# Side-chain choices in a minibinder against a NifU-domain protein

The starting design is an 89-residue minibinder, modelled with two helices and a long loop lying against its target, a NIF system FeS cluster assembly NifU N-terminal domain-containing protein from Gammaproteobacteria. All structures and binding outcomes here are computed, not measured.

Target sequence: MEPEYSATVVDHFEQPRNGGHFEAGEGVIRGTAGSVAQGTMFVLSARVADERIEAVRFEAYGCPHCIAAGSWLSERLVGLNREQLRTWRWRDADQALRFPLEKRGRLLILEDAVRALSEAWARLIP

Starting binder: SEEFRRRGIEELKRLVEEGLRRVKDPELREEIERVGYRYFLLIRREPPGPPPTVPPEARGELPEMPTEEEIRDILRMFKEVLESIYRRQ

Co-folded model of the target and the binder:
Amino acid sequence: MEPEYSATVVDHFEQPRNGGHFEAGEGVIRGTAGSVAQGTMFVLSARVADERIEAVRFEAYGCPHCIAAGSWLSERLVGLNREQLRTWRWRDADQALRFPLEKRGRLLILEDAVRALSEAWARLIP
Amino acid sequence: SEEFRRRGIEELKRLVEEGLRRVKDPELREEIERVGYRYFLLIRREPPGPPPTVPPEARGELPEMPTEEEIRDILRMFKEVLESIYRRQ
């Protein structure tokens, strides 16, 4: 029987990386998905330059799996271009984090937040 | 009730697993996953994570828990989704 929390989830929940957000400014994009009513909400902030993501911060409302997912993702998005961000899929996160089936909907909300982030990036391009 | 919510989650999990066992078409399997996994969000029970990772507008807020009637409706609706998918297979 698999443990409730994978080692990667435990690591990122106990030591979250890149918590917070970037203030609005040049090259800063933001994407939000979910709600308190859904018990899951993600806000992703990124600084982009030279057609690449330079840095990511996250805020999350939800269970330990949600915190871990935001933390893990904040490291994985660094270096991606806009097309890679636009096509990012929840399964990449699940492959790394190994969510129980009943919590995978949280990763669908994370995917929505990534999509919103990519849309914000598209609006920066002349 | 915590017990009723726990049983609802178990039943929804069973329905998703059964659907994925019965359906072979990749597109229909994706539909089961995306619809089914989102239905778990309708059954809420866990507190938010600790600050400062919480968005400011959500700090201190708690989600409303569904009633037993709402949980029954959620399960019934998902069964209908599955039956529609089975007919299209």
């Amino acid at each position: 029987m698999e443990p409730e929390y994978s080692a990667t989830v435990v690591d990122h929940f106990e030591q979250p990386r890149n918590g917070g957000h970037f203030e609005a400014g040049e090259g800063v994009i933001r994407g939000t998905a979910g709600s308190v009513a859904q018990g899951t909400m993600f806000v992703l902030s990124a600084r982009v330059a030279d057609e690449r993501i330079e840095a990511v911060r996250f805020e999350a409302y939800g269970c330990p799996h949600c915190i871990a997912a935001g933390s893990w993702l904040s490291e994985r998005l660094v270096g991606l271009n806009r097309e890679q961000l636009r096509t990012w899929r929840w399964r990449d996160a699940d492959q790394a984090l190994r969510f129980p089936l009943e919590k995978r909907g949280r990763l669908l909300i994370l995917e929505d937040a990534v999509r919103a982030l990519s849309e914000a990036w598209a609006r920066l391009i002349p | 009730s915590e017990e009723f919510r726990r049983r609802g989650i178990e039943e929804l999990k069973r329905l998703v697993e059964e659907g994925l066992r019965r359906v072979k078409d990749p597109e229909l399997r994706e539909e089961i996953e995306r619809v089914g996994y989102r239905y778990f969000l309708l059954i809420r029970r866990e507190p938010p994570g600790p600050p400062p990772t919480v968005p400011p507008e959500a700090r201190g807020e708690l989600p409303e828990m569904p009633t037993e009637e709402e949980i029954r409706d959620i399960l019934r609706m998902f069964k209908e989704v599955l039956e529609s998918i089975y007919r299209r297979q």

Target residues are always labelled as such; all others are the binder's. Helix 1 rests on target Leu101 and Glu102. Helix 2 covers target Leu101, Gly105, Leu108 and Ile109, flanked by salt bridges. The loop follows the target strand bearing Ala60 and Tyr61.

## Candidate 1

Q: Loop residue Pro48 rests on target Tyr61. Which way does isoleucine in its place shift affinity?

A: Neither way; predicted affinity is about the same. Isoleucine only grazes target Gly62, and Gly49 loses its backbone hydrogen bond to that residue, while Pro63 gains contact with target Ala37. The start remains the best design so far, and only improvements are carried forward.

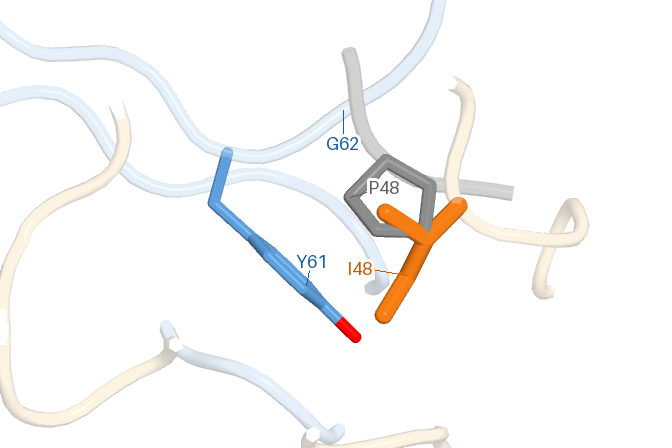
Isoleucine (orange) in place of Pro48 (gray), with target Tyr61 and Gly62 (blue). These views use one predicted model apiece and draw its polar contacts as dashes; the description keeps to bonds found in a majority of the models.

## Candidate 2

Q: Phe40 in helix 2 lies against target Leu101 and Glu102. Would arginine in its place be an upgrade?

A: No, a large predicted downgrade, with no reliable binding pose. A charged side chain probably covers target Leu101 poorly.

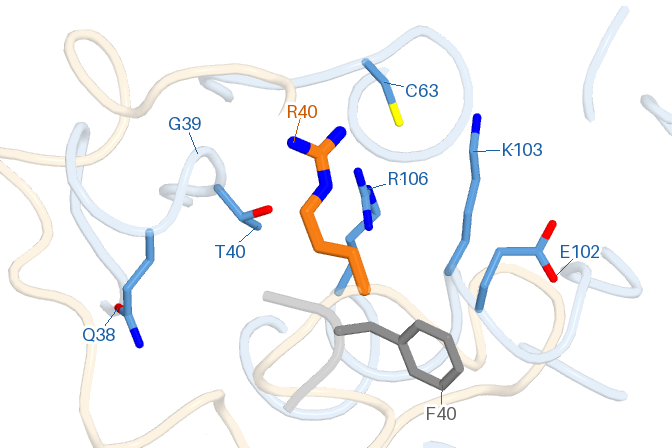
Arginine in place of Phe40, with target Glu102, Lys103 and Arg106.

## Candidate 3

Q: In helix 2, Arg34 touches target Leu108 and pairs with target Glu111, while Leu41 covers target Gly105 and Ile109. Loop residue Glu46 pairs with target Lys103 and Arg106. Is a variant with leucine in place of Arg34, isoleucine in place of Leu41 and arginine in place of Glu46 worth synthesizing for tighter binding?

A: No, it is predicted to bind far worse and finds no settled placement. Lost salt bridges and charge repulsion could contribute, but no substitution is isolated.

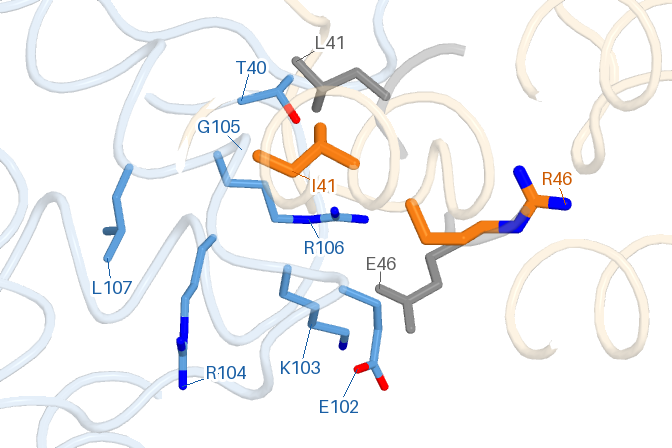
Isoleucine in place of Leu41 and arginine in place of Glu46, with target Lys103, Gly105 and Arg106.

## Candidate 4

Q: Glu33 in helix 2 forms a salt bridge with target Arg91. Is binding preserved, improved or reduced with arginine in its place?

A: Greatly reduced in the prediction, with the pose uncertain. Two positive charges probably repel where opposite charges attracted.

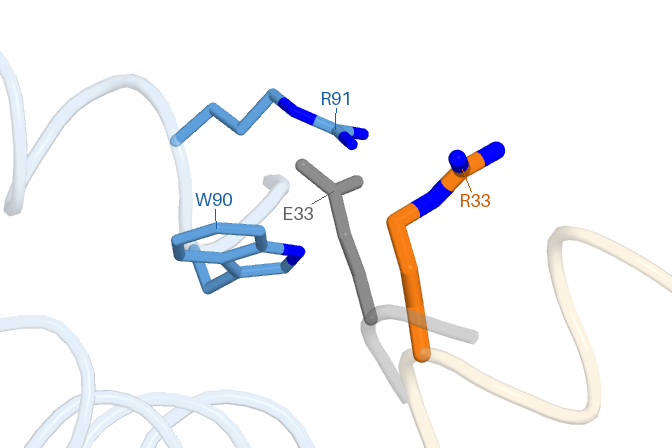
Arginine in place of Glu33, with target Trp90 and Arg91.

## Candidate 5

Q: Glu30 in helix 2 only brushes target Trp90 and Arg91. Would you expect tyrosine in its place to destabilise the complex?

A: Yes, severely; no dependable complex is predicted. Added bulk or lost charge near target Arg91 may matter, though such light contacts hardly explain the drop.

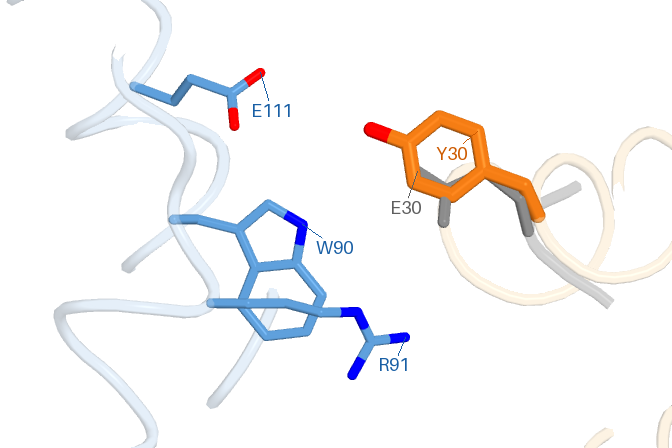
Tyrosine in place of Glu30, with target Trp90, Arg91 and Glu111.

## Candidate 6

Q: Loop residue Pro55 nestles among target Met41, Val43, Glu59, Ala60 and Tyr61. With glutamate in its place, how well does the binder bind?

A: Less well, by prediction. Glutamate makes no lasting contact, and Thr53 loses its backbone hydrogen bond to target Ala60, although Pro52 and Val54 gain contacts. Proline's rigid, nonpolar ring probably suits this largely hydrophobic patch better.

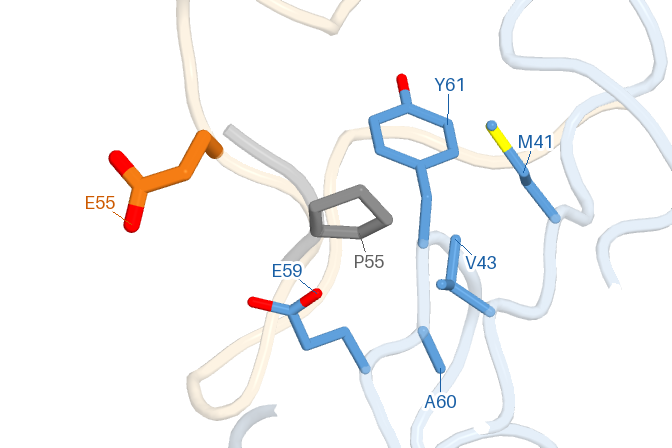
Glutamate in place of Pro55, with target Met41, Val43 and Tyr61.

## Candidate 7

Q: Glu17 in helix 1 leans on target Leu101. Which way does leucine in its place shift affinity?

A: Sharply downward in the model, leaving no trustworthy pose. The contacts do not explain this, since leucine would ordinarily suit a nonpolar neighbour.

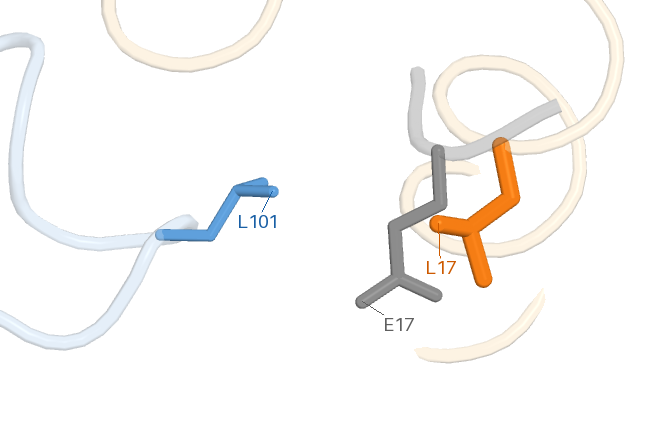
Leucine in place of Glu17, with target Leu101.

## Candidate 8

Q: Leu41 covers target Gly105 and Ile109, Glu46 pairs with target Lys103 and Arg106, and loop residue Glu61 contacts target Val36 and Tyr61. Suppose methionine, alanine and valine take their respective places. Is that an upgrade?

A: No, a steep predicted downgrade, without a clear docking position. Losing Glu46's salt bridges is one possible cause among the three changes.

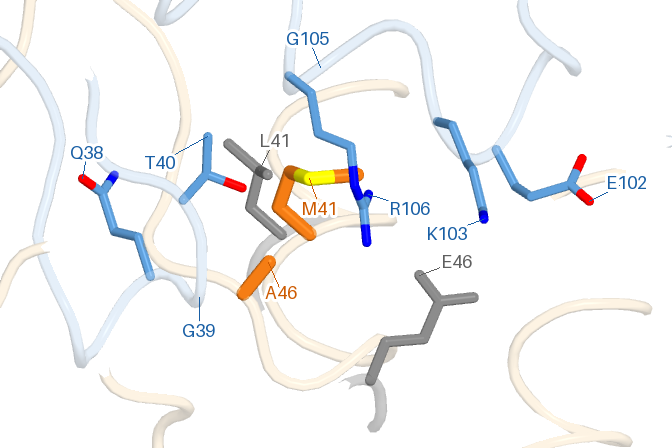
Methionine in place of Leu41 and alanine in place of Glu46, with target Lys103, Gly105 and Arg106.

## Candidate 9

Q: Lys13 in helix 1 skims target Leu101 and Glu102, Glu30 brushes target Trp90 and Arg91, and Arg34 pairs with target Glu111. Is a variant with threonine, proline and lysine in their respective places worth making?

A: No, predicted binding is far worse and the placement doubtful. Proline may disrupt helix 2, though its effect cannot be separated from the others.

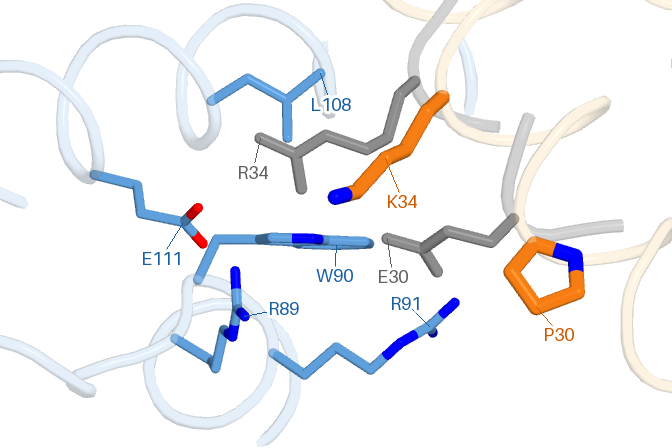
Lysine in place of Arg34 and proline in place of Glu30, with target Arg91, Leu108 and Glu111.

## Candidate 10

Q: Loop residue Val54 lightly meets target Glu59, Ala60 and Tyr61. Does tyrosine in its place preserve, improve or reduce binding?

A: Predicted binding is preserved. Tyrosine settles against target Tyr61 and Pro63 reaches target Ala37, but these contacts bring no clear benefit.

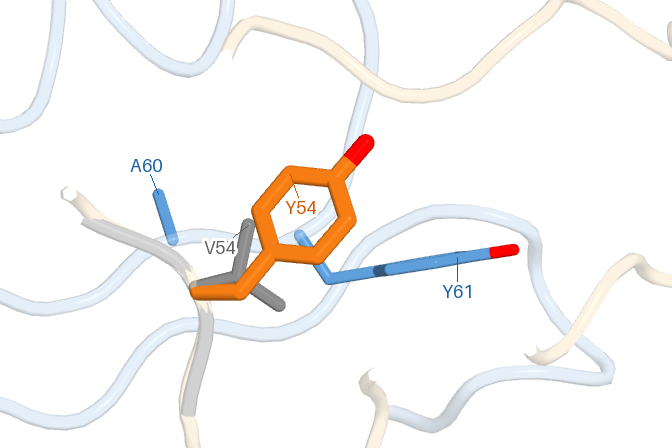
Tyrosine in place of Val54, with target Ala60 and Tyr61.

## Candidate 11

Q: Glu17 touches target Leu101. Tyr37 in helix 2 sits among target Trp90, Leu101 and Leu108 and hydrogen-bonds to target Arg104. Loop residue Pro63 meets target Val36. Would asparagine, valine and tyrosine in their respective places destabilise the complex?

A: Yes, greatly, according to the model, which gives no firm pose. Losing Tyr37's broad ring is a plausible cause, but the other substitutions may contribute.

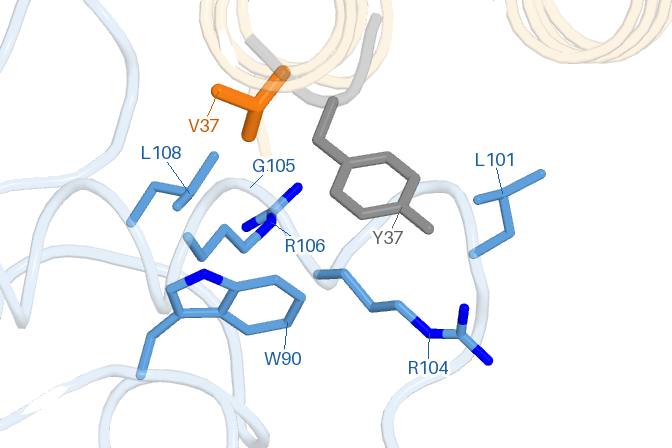
Valine in place of Tyr37, with target Trp90, Leu101, Arg104 and Leu108.

## Candidate 12

Q: Phe40 covers target Leu101 and Glu102, while Glu61 and Pro63 touch target Val36. With glutamine, methionine and serine in their respective places, how well does the binder bind?

A: Far less well, by prediction, with no convincing arrangement. This fits a nonpolar preference at position 40, without isolating it.

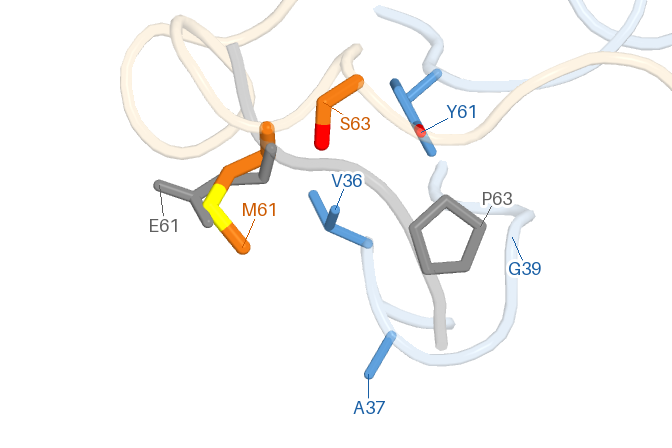
Methionine in place of Glu61 and serine in place of Pro63, with target Val36, Ala37 and Tyr61.

## Candidate 13

Q: Leu41 in helix 2 lies over target Gly105 and Ile109. Which way does valine in its place shift affinity?

A: Strongly upward in the prediction, making this the best design so far. Valine keeps both contacts, Leu42 reaches target Gln38, and Arg44 gains contact with target Lys103 and a backbone hydrogen bond to target Arg106. Glu57 and Glu61 lose some packing. The smaller side chain may let the helix sit closer; the larger isoleucine and methionine appeared only alongside other substitutions.

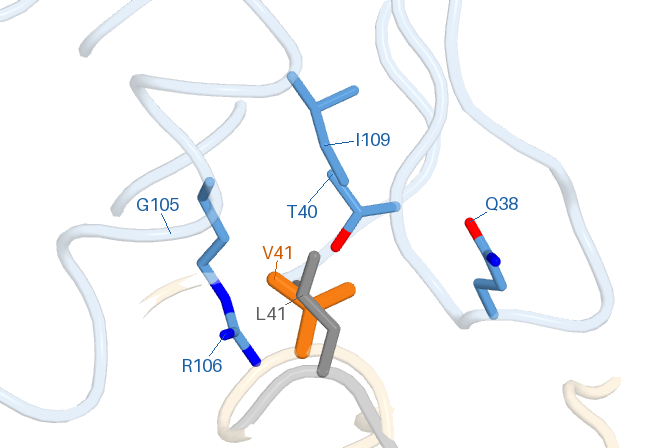
Valine in place of Leu41, with target Gln38, Gly105 and Ile109.

## Candidate 14

Q: In the Val41 design, Phe40 covers target Leu101 and Glu102. In the loop, Arg44 pairs with target Glu102 near target Lys103 and Arg106, and Gly49 hydrogen-bonds to the backbone of target Gly62. Would leucine, aspartate and tyrosine in place of Phe40, Arg44 and Gly49 be an upgrade?

A: Yes, a predicted upgrade, and all three carry forward. Leu40 keeps the packing, Asp44 forms salt bridges with target Lys103 and Arg106, and Tyr49 retains the backbone bond while reaching target Phe13 and Pro64. Lys13 now pairs with target Glu102. Better charge matching and wider packing may both help, though their shares are unknown.

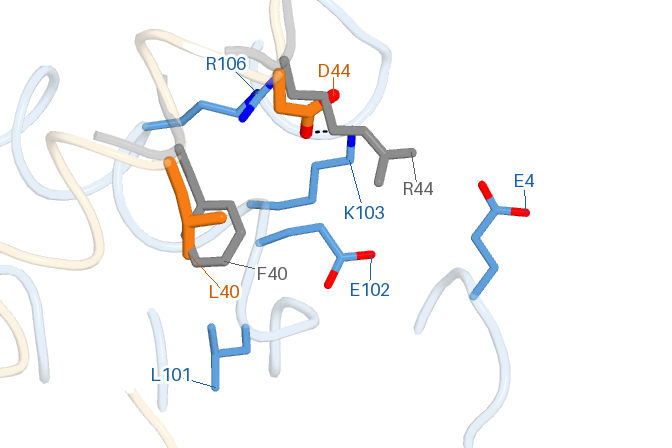
Aspartate in place of Arg44 and leucine in place of Phe40, with target Leu101, Glu102, Lys103 and Arg106.

## Candidate 15

Q: Arg38 in helix 2 lies along target Leu108 and pairs with target Asp112. Is a variant with valine in its place worth synthesizing?

A: No, it is expected to bind worse. Valine still touches target Leu108, but the salt bridge disappears, as do Arg45's contacts with target Ala37 and Gln38. Arginine's reach and charge probably both matter.

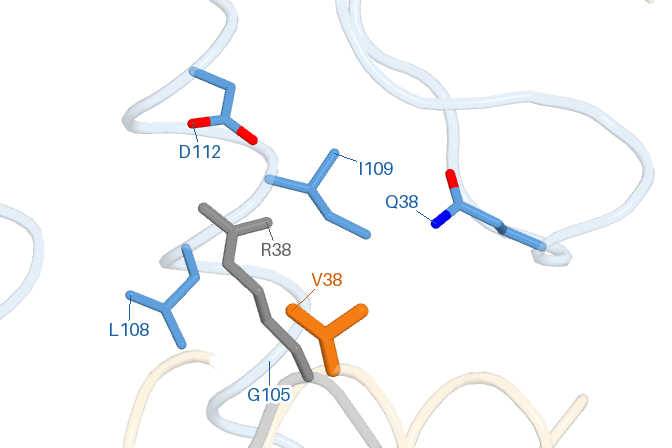
Valine in place of Arg38, with target Leu108 and Asp112.

## Candidate 16

Q: Loop residue Leu62 grazes target Val36 and Tyr61. Is binding preserved, improved or reduced with proline in its place?

A: Preserved, in the model. Proline just brushes target Tyr61, Glu61 loses its backbone hydrogen bond to that residue, and Asp44 adds packing against target Lys103. Leucine stays.

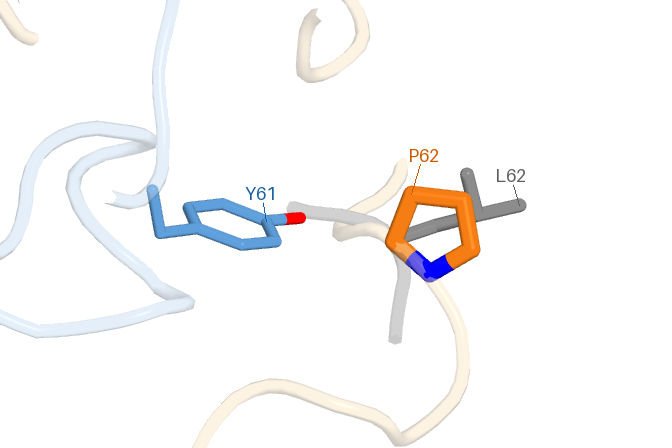
Proline in place of Leu62, with target Tyr61.

## Candidate 17

Q: Would valine in place of Leu62, at the edge of target Val36 and Tyr61, destabilise the complex?

A: No, computed stability is about the same. Valine's contacts are similarly faint, although Val41 reaches target Gln38 and Pro63 meets target Gly39 and Tyr61. The side chain at position 62 seems to contribute little.

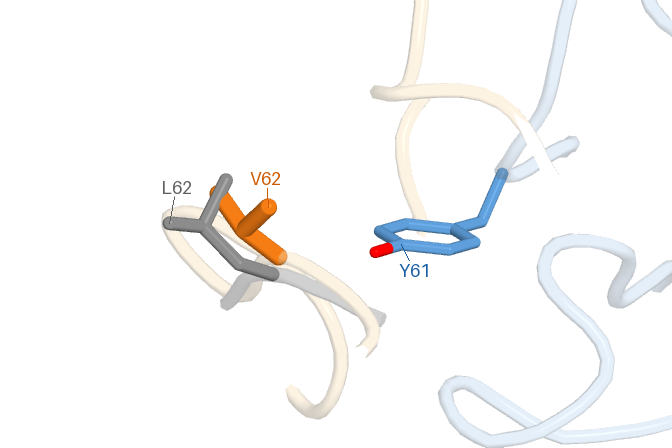
Valine in place of Leu62, with target Tyr61.

## Candidate 18

Q: Loop residue Pro51 has no consistent contact with the target. With serine in its place, how well does the binder bind?

A: Better, by prediction, and serine is kept. It touches target Ile67, and Pro55 gains contact with target Met41, while Glu46 and Glu61 lose some packing. A less constrained backbone may help the loop fit.

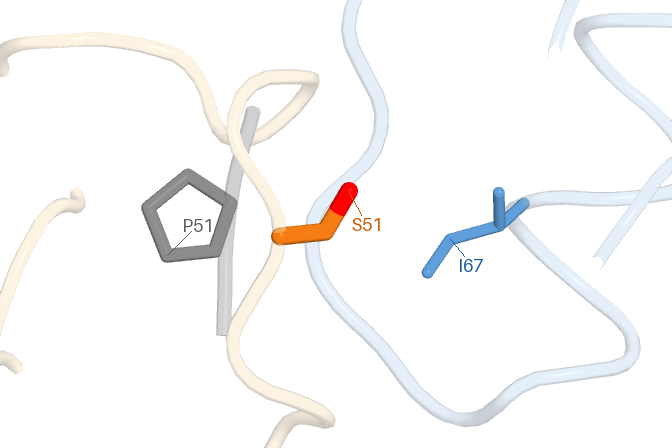
Serine in place of Pro51, with target Ile67.

## What this target wants

The best design overall comes from candidate 18. It combines Leu40, Val41, Asp44, Tyr49 and Ser51, has a confidently modelled interface, and is predicted to bind far better than the start.

Final binder: SEEFRRRGIEELKRLVEEGLRRVKDPELREEIERVGYRYLVLIDREPPYPSPTVPPEARGELPEMPTEEEIRDILRMFKEVLESIYRRQ

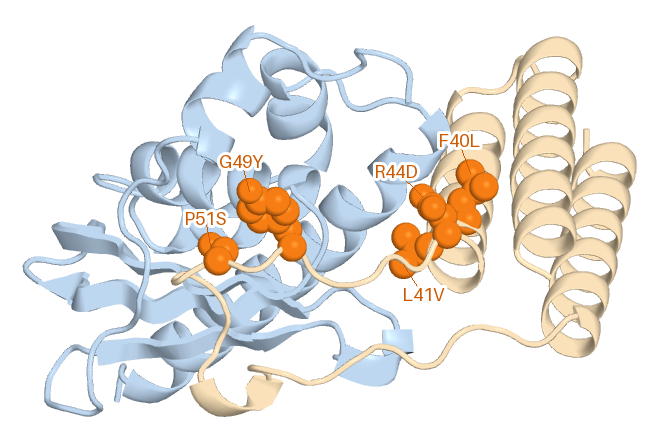
The final complex, with the target pale blue, the binder pale orange and side chains that differ from the start as orange spheres.

On helix 2, the predictions favor a hydrophobic centre: small valine at 41 over target Gly105 and Ile109, leucine or phenylalanine at 40 against target Leu101, and probably tyrosine at 37. Around it they favor complementary charges, with Glu33 facing target Arg91, Arg38 facing target Asp112 and, judging from combined substitutions, Arg34 facing target Glu111 and acidic residues at 44 and 46 near target Lys103 and Arg106.

In the loop, they favor Pro55 against the target's strands, serine at 51, backbone hydrogen bonds to target Ala60 and Gly62, and possibly an aromatic ring at 49. Positions 48, 54 and 62 tolerate the substitutions tried.

The predictions argue against arginine at 33 or 40, glutamate at 55 and valine at 38. They also disfavor leucine in place of Glu17 and tyrosine in place of Glu30, so a residue with few contacts is not necessarily free to change.